The target is a DUF2247 family protein from Psychrobacter, possibly a single domain of it, and the starting design is a 75-residue minibinder. All structures and effects on binding described here are computed, not measured.

Target: MKGIDIPFSFLQQHSVILSAEEISFAIRYELIDLRELANIVDKSLVKYPNNESLLELAVNLLLDSFYIDTDIKPLSLISSDVNIDRNSVSSKWRYIILLWLYENMENSSVDYDRINKVYADFRYPVDMEKLISYMPAHDNTEKLGYDNILHNWRVYLDSYRHLIAS

Starting design: NEMREAQKERAELILEALSQYIEELLKEIVEVLKESRSGGSSDSEAAEQIEQKLDKIDHVPELADRLKEAKRKLQ

The two are predicted to dock like this:
Amino acid sequence: MKGIDIPFSFLQQHSVILSAEEISFAIRYELIDLRELANIVDKSLVKYPNNESLLELAVNLLLDSFYIDTDIKPLSLISSDVNIDRNSVSSKWRYIILLWLYENMENSSVDYDRINKVYADFRYPVDMEKLISYMPAHDNTEKLGYDNILHNWRVYLDSYRHLIAS
Amino acid sequence: NEMREAQKERAELILEALSQYIEELLKEIVEVLKESRSGGSSDSEAAEQIEQKLDKIDHVPELADRLKEAKRKLQ
Repeated sequence: MKGIDIPFSFLQQHSVILSAEEISFAIRYELIDLRELANIVDKSLVKYPNNESLLELAVNLLLDSFYIDTDIKPLSLISSDVNIDRNSVSSKWRYIILLWLYENMENSSVDYDRINKVYADFRYPVDMEKLISYMPAHDNTEKLGYDNILHNWRVYLDSYRHLIAS
Repeated sequence: NEMREAQKERAELILEALSQYIEELLKEIVEVLKESRSGGSSDSEAAEQIEQKLDKIDHVPELADRLKEAKRKLQ
């Protein structure tokens, strides 16, 4: 999922607050711009002020900006105590990514490729099966299939909105 | 500069959050002790829970000291 770089403004727009595990997942899989990480952590600390892993991340990030050049070592920021392998963490990020791609859709060819990559990267989750298209990119057939994919995409985003609910 | 001011404000917010975290851990220790005295948990279970929370409390002053040193250098 490299190169997505979901902006902090998008997370704010949708009122997405991330746990220490969810931030660590984003660092590990390069889902966010690390230059915005401090803003993301600050928002998370408002909701989770008693989380030691999040506090340690906040301190480490602040110190890194004072003492070390701009070459941040992303994996060194992650506390060893966080478990990023939980299904709830990956499911929430899958939703966030699909919401981001929906709001930044371009055309059927690009959007199919992006959705198919998410499907493969998250190991073929059943809840995405209606989003998967094998239709060739033809104008007269593409529009009919693409409209169906867009409908199912919206249905997915509505059905799983609770994954980003506060 | 504005970046240094933003970093000072962030440091103050983190120090306040560390203080609140210590306070919460102390409250949890008191609750563990109350449960042990009323027979809700064994002495060995209570001691283990308290030790885990004390380990966390020992780590927080280290984070706070690192942050205070960084704040001093901003001045």

The binder lays two helices against a mostly helical site. On helix 1, Q7 meets target L62, S65 and F66, R10 forms a salt bridge with target D42, I14 and L18 rest on target A58 and L55, and Y21 and E24 reach target N50. On helix 2, H59, L63, R66, A70, K73 and L74 follow the target from E52 to Y67.

## Step 1: H59→K

Binder H59 lies against target E52. In the model, H59→K appears to be neutral for binding. The lysine adds a salt bridge to E52, perhaps too exposed to water to be worth much. The starting design remains the current lead.

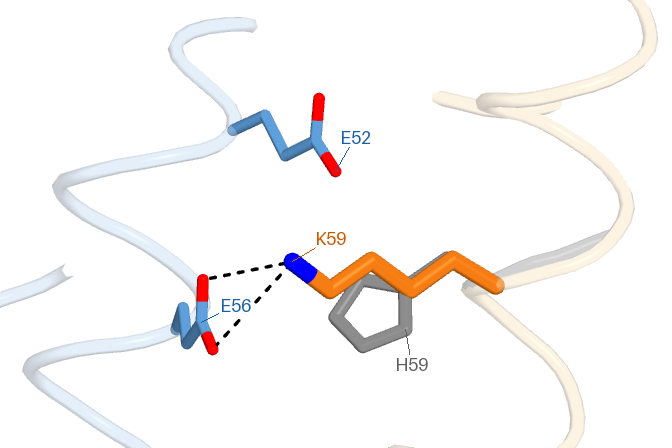
H59→K near target E52 and E56, with the old side chain in gray, the new one in orange and target residues in blue. The close-ups each come from a single predicted structure, whose polar contacts are dashed; the discussion ignores those that don't recur across predictions.

## Step 2: R66→D

Binder R66 touches target V59 and L63 and hydrogen-bonds to target N60. R66→D is likely neutral for binding and is not kept. Aspartate retains the packing but loses the hydrogen bond. New contacts, from binder L13 to target L45 and from binder Y21 to target N50, may compensate.

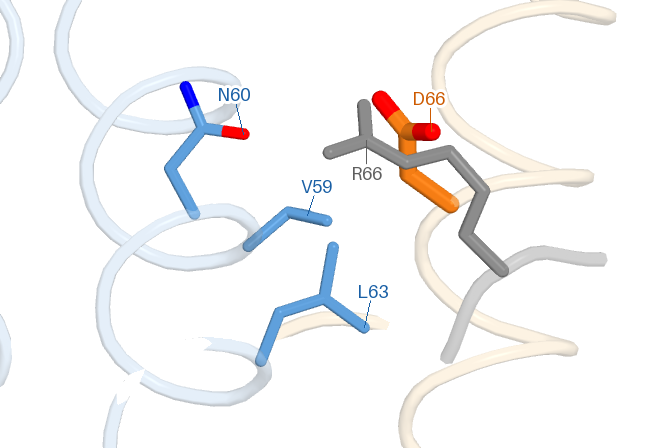
R66→D with target V59, N60 and L63.

## Step 3: E69→Q

Binder E69 only grazes target Y67. E69→Q leaves predicted binding about the same and is set aside. The glutamine makes no lasting target contact, suggesting that the charge here contributes little.

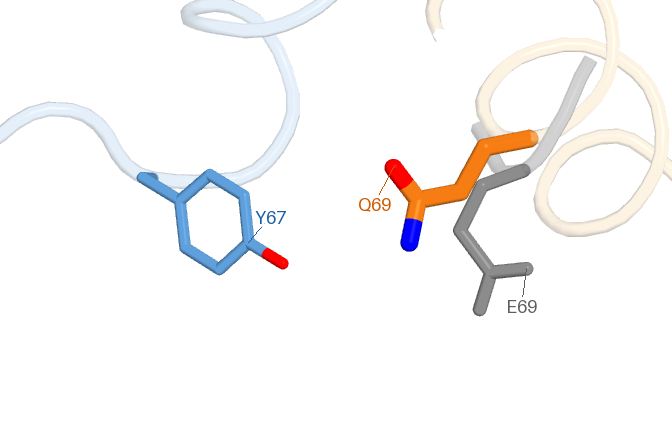
E69→Q with target Y67.

## Step 4: K73→H

Binder K73 rests on target Y67. Predicted binding by the K73→H variant resembles that of the current lead, so lysine stays. Histidine keeps the contact and adds a hydrogen bond to Y67, which may merely replace one to water.

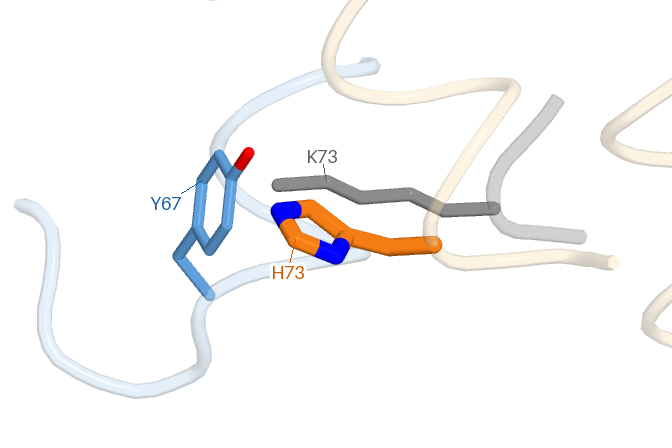
K73→H with target Y67.

## Step 5: Y21→E

Binder Y21 sits against target N50, E52 and L55 and hydrogen-bonds to E52. As far as predicted binding goes, Y21→E is detrimental, and it is dropped. The variant has no reliable placement on the target. Losing the ring probably removes important packing, and glutamate would also bring a like charge near E52.

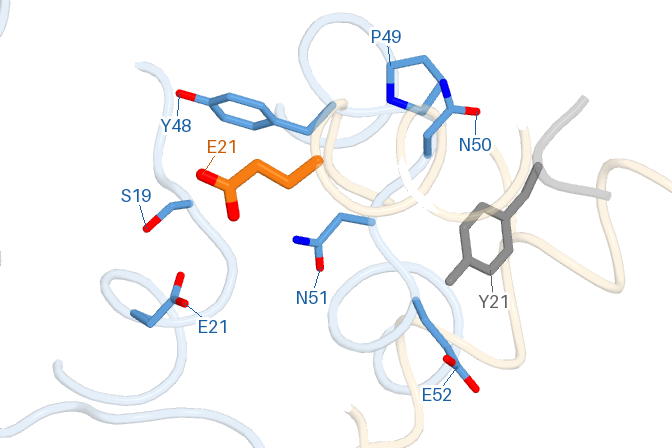
Y21→E overlaid on the earlier design's pose, with target residues including P49, N50 and E52.

## Step 6: Q7→N

Binder Q7 touches target L62 and F66 and hydrogen-bonds to target S65. In the model, Q7→N appears to boost binding, and the variant becomes the current lead. The shorter amide keeps only the L62 contact, while hydrogen bonds appear from binder Y21 to target N50, involving the backbone, and from binder K73 to target Y67. The gain may come from a small reseating of the binder.

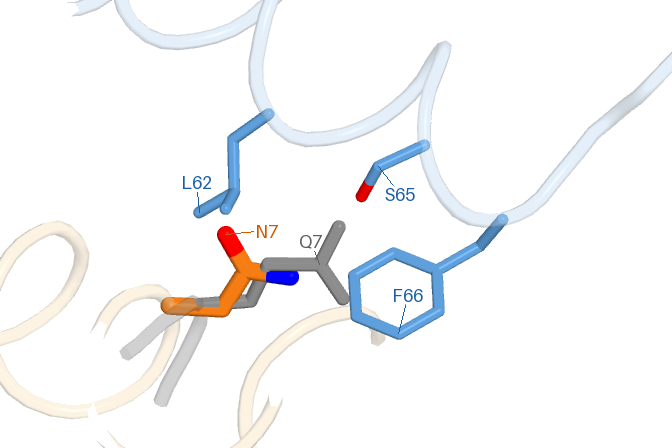
Q7→N with target L62, S65 and F66.

## Step 7: Y21→Q

Binder Y21 now has that backbone hydrogen bond to target N50 and still lies against target N50, E52 and L55. Y21→Q is likely very detrimental to binding and is discarded. The model cannot place the variant with confidence. Glutamine is uncharged, so the loss of the ring is a better explanation than repulsion for both replacements.

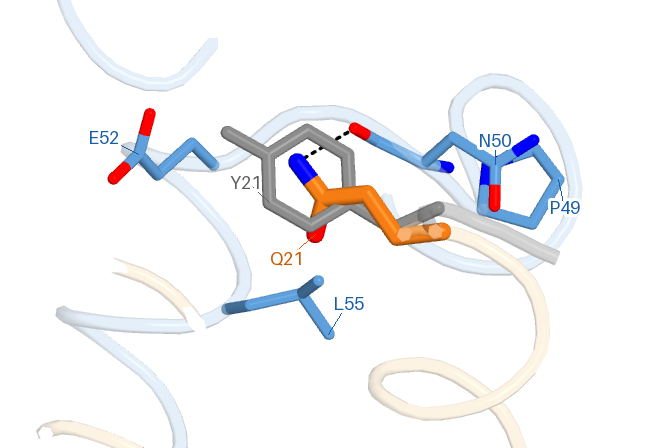
Y21→Q with target P49, N50, E52 and L55.

## Step 8: E24→Y

Binder E24 touches N50 in a target loop. E24→Y strengthens predicted binding and joins N7 in the current lead. Tyrosine also rests on N50, and binder R10 gains contact with target L62. Both hydrogen bonds gained in step 6 disappear, as does a contact between binder K73 and target F66. The ring may cover the loop better, and it removes a negative charge facing an acidic site.

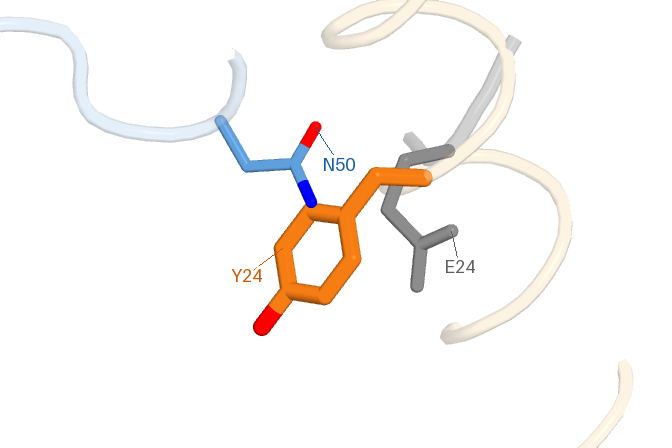
E24→Y with target N50.

## Step 9: K71→Y

Binder K71 has no consistent contact with the target. Predicted binding by the K71→Y variant resembles that of the current lead, which is retained. The tyrosine finds no partner either, so its ring presumably has nothing to add.

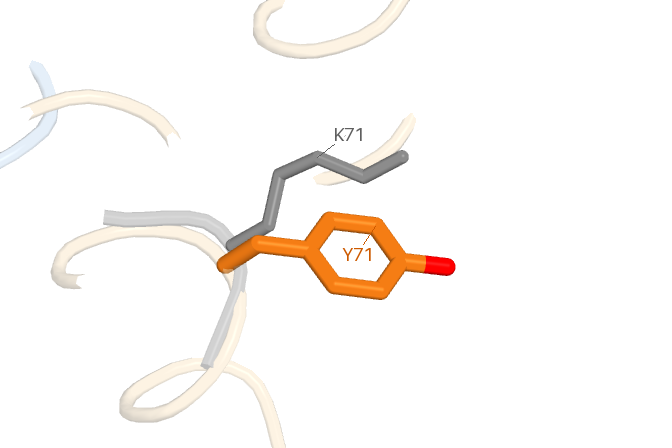
K71→Y, with no target residue close enough to draw.

## Step 10: V60→S

Binder V60, on helix 2, has no regular partner on the target. For predicted binding, V60→S is strongly detrimental, and valine stays. No dependable pose emerges, and interface contacts do not explain why. Valine may support the binder's own hydrophobic core in a way that small, polar serine cannot.

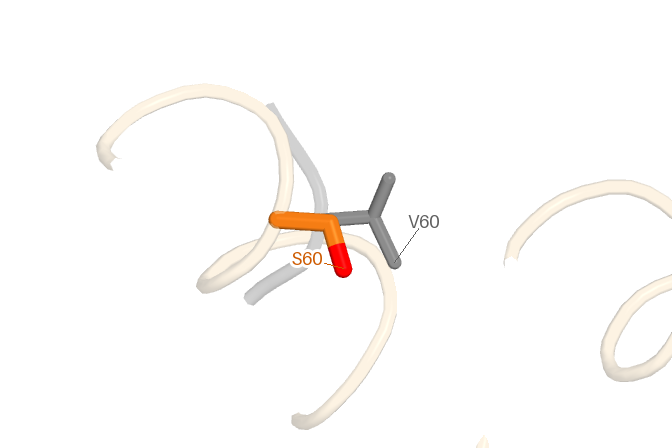
V60→S, with no target residue within drawing range.

## Step 11: E35→D

Binder E35, on helix 1, does not engage the target. In the model, E35→D appears to be neutral and is not adopted. Aspartate keeps the charge and likewise stays clear of the interface, which probably explains the tolerance.

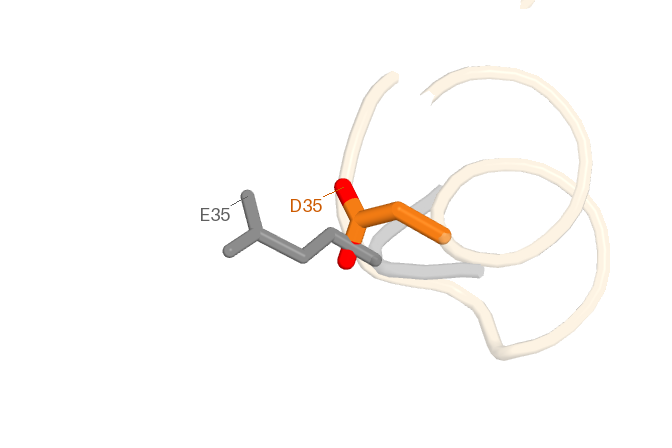
E35→D, with no target residue near enough to show.

## Step 12: K56→R

Binder K56 just brushes target E52. Relative to the current lead, K56→R is likely detrimental to binding and is dropped. Arginine gets no firmer hold on E52. Elsewhere, binder N7 and L74 gain contacts with target S65 and F66, while binder R10 and H59 lose hydrogen bonds to target N39 and E56. The bulkier group may shift the binder, though the contacts offer no clear cause.

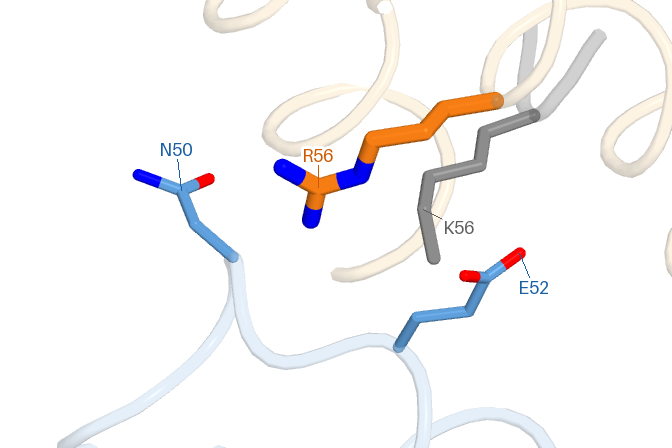
K56→R with target N50 and E52.

## Step 13: Y21→N

Binder Y21 continues to cover target N50, E52 and L55. Y21→N greatly weakens predicted binding and is discarded. Again the model finds no trustworthy pose. Like glutamate and glutamine, asparagine is smaller and more polar than tyrosine, supporting the inference that this position needs a broad packing surface.

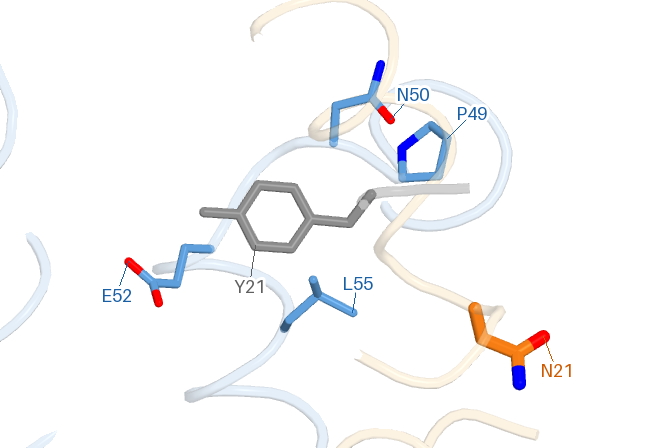
Y21→N overlaid on the earlier design's pose, with target P49, N50, E52 and L55.

## Step 14: R10→I

Binder R10 forms a salt bridge with target D42, hydrogen-bonds to target N39 and touches target L62. Predicted binding by the R10→I variant trails far behind that of the current lead, so arginine stays. The variant's position on the target is uncertain. Short, nonpolar isoleucine can supply neither polar interaction, which probably costs the binder an anchor.

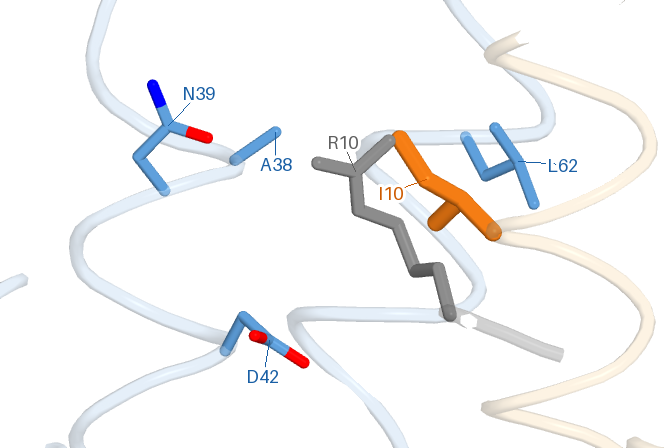
R10→I with target A38, N39, D42 and L62.

## Step 15: A70→M

Binder A70 sits against target L62 and L63. As far as predicted binding goes, A70→M is detrimental, and it is not kept. Methionine also reaches target F66, and binder L63 and L67 now touch target V59. However, binder R10 loses its hydrogen bond to target N39, and both R10 and binder L13 lose packing against target D42. The extra bulk may tilt helix 1 away from that patch.

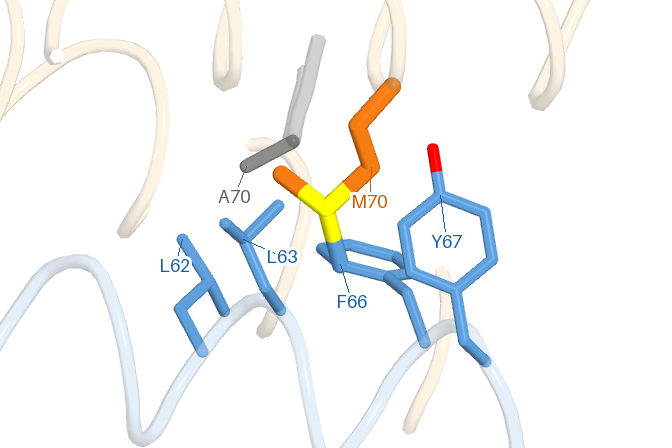
A70→M with target L62, L63, F66 and Y67.

## Step 16: A17→L

Binder A17 touches target P49. In the model, A17→L appears to boost binding greatly, and it enters the current lead. Leucine trades P49 for target L45 and L55, probably filling a hydrophobic space that alanine leaves open. Binder R66 and K73 gain packing against target E56 and F66, while binder L13, I14 and Q20 each give up a contact.

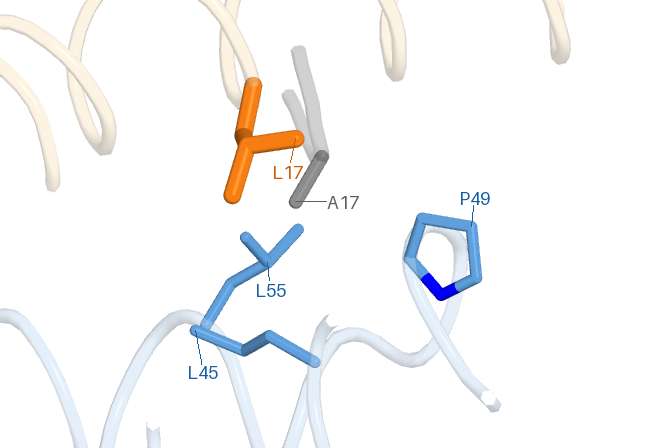
A17→L with target L45, P49 and L55.

## Step 17: H59→K

Binder H59 still lies against target E52, now in a design carrying N7, L17 and Y24. Here H59→K is likely detrimental to binding, and histidine stays. Lysine forms salt bridges with target E52 and E56, but binder R66 loses its own salt bridge and packing with E56. Competition for that glutamate may explain why a substitution that was neutral in step 1 now carries a cost.

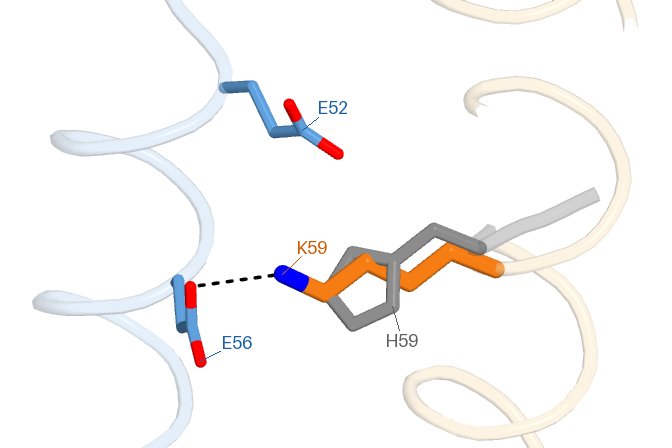
H59→K with target E52 and E56.

## The resulting design

The best design is the one from step 16, carrying Q7→N, A17→L and E24→Y. Its predicted binding is far better than that of the start, and its interface is modelled with confidence.

Final design: NEMREANKERAELILELLSQYIEYLLKEIVEVLKESRSGGSSDSEAAEQIEQKLDKIDHVPELADRLKEAKRKLQ

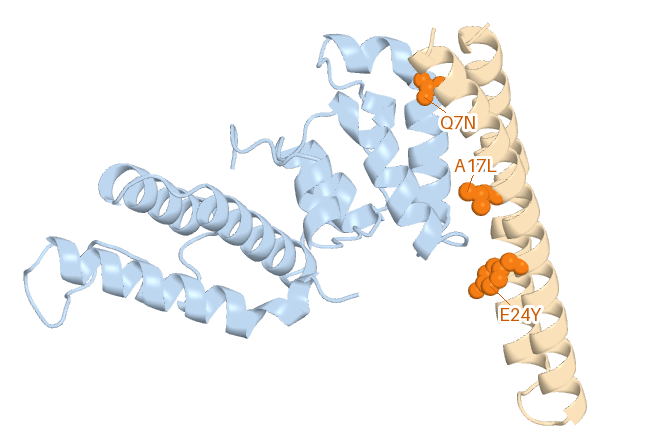
The whole final complex, with the target in pale blue, the binder in pale orange and the side chains that differ from the start as orange spheres.

## What the target wants

On helix 1, the predictions favor a hydrophobic strip with an anchor at each end. Leucine at binder position 17 reaches target L45 and L55 and gives the largest gain, alongside binder I14 and L18, which are never varied. At one end, position 10 favors arginine paired with target D42. At the other, position 21 favors tyrosine across target N50, E52 and L55. A second tyrosine at 24 suits the target's N50 loop, and a short amide at 7 suits the spot beside target L62.

On helix 2, the predictions favor a small residue at 70 against target L62 and L63, and histidine at 59 once binder R66 pairs with target E56. Lysine is preferred to arginine at 56, and valine to serine at 60, although V60 has no steady target contact.

The changes to avoid are smaller polar residues at 21, loss of the arginine at 10 and extra bulk at 70. An added salt bridge or hydrogen bond does not by itself improve predicted binding, and the substitutions tried at 35, 69, 71 and 73 make little difference.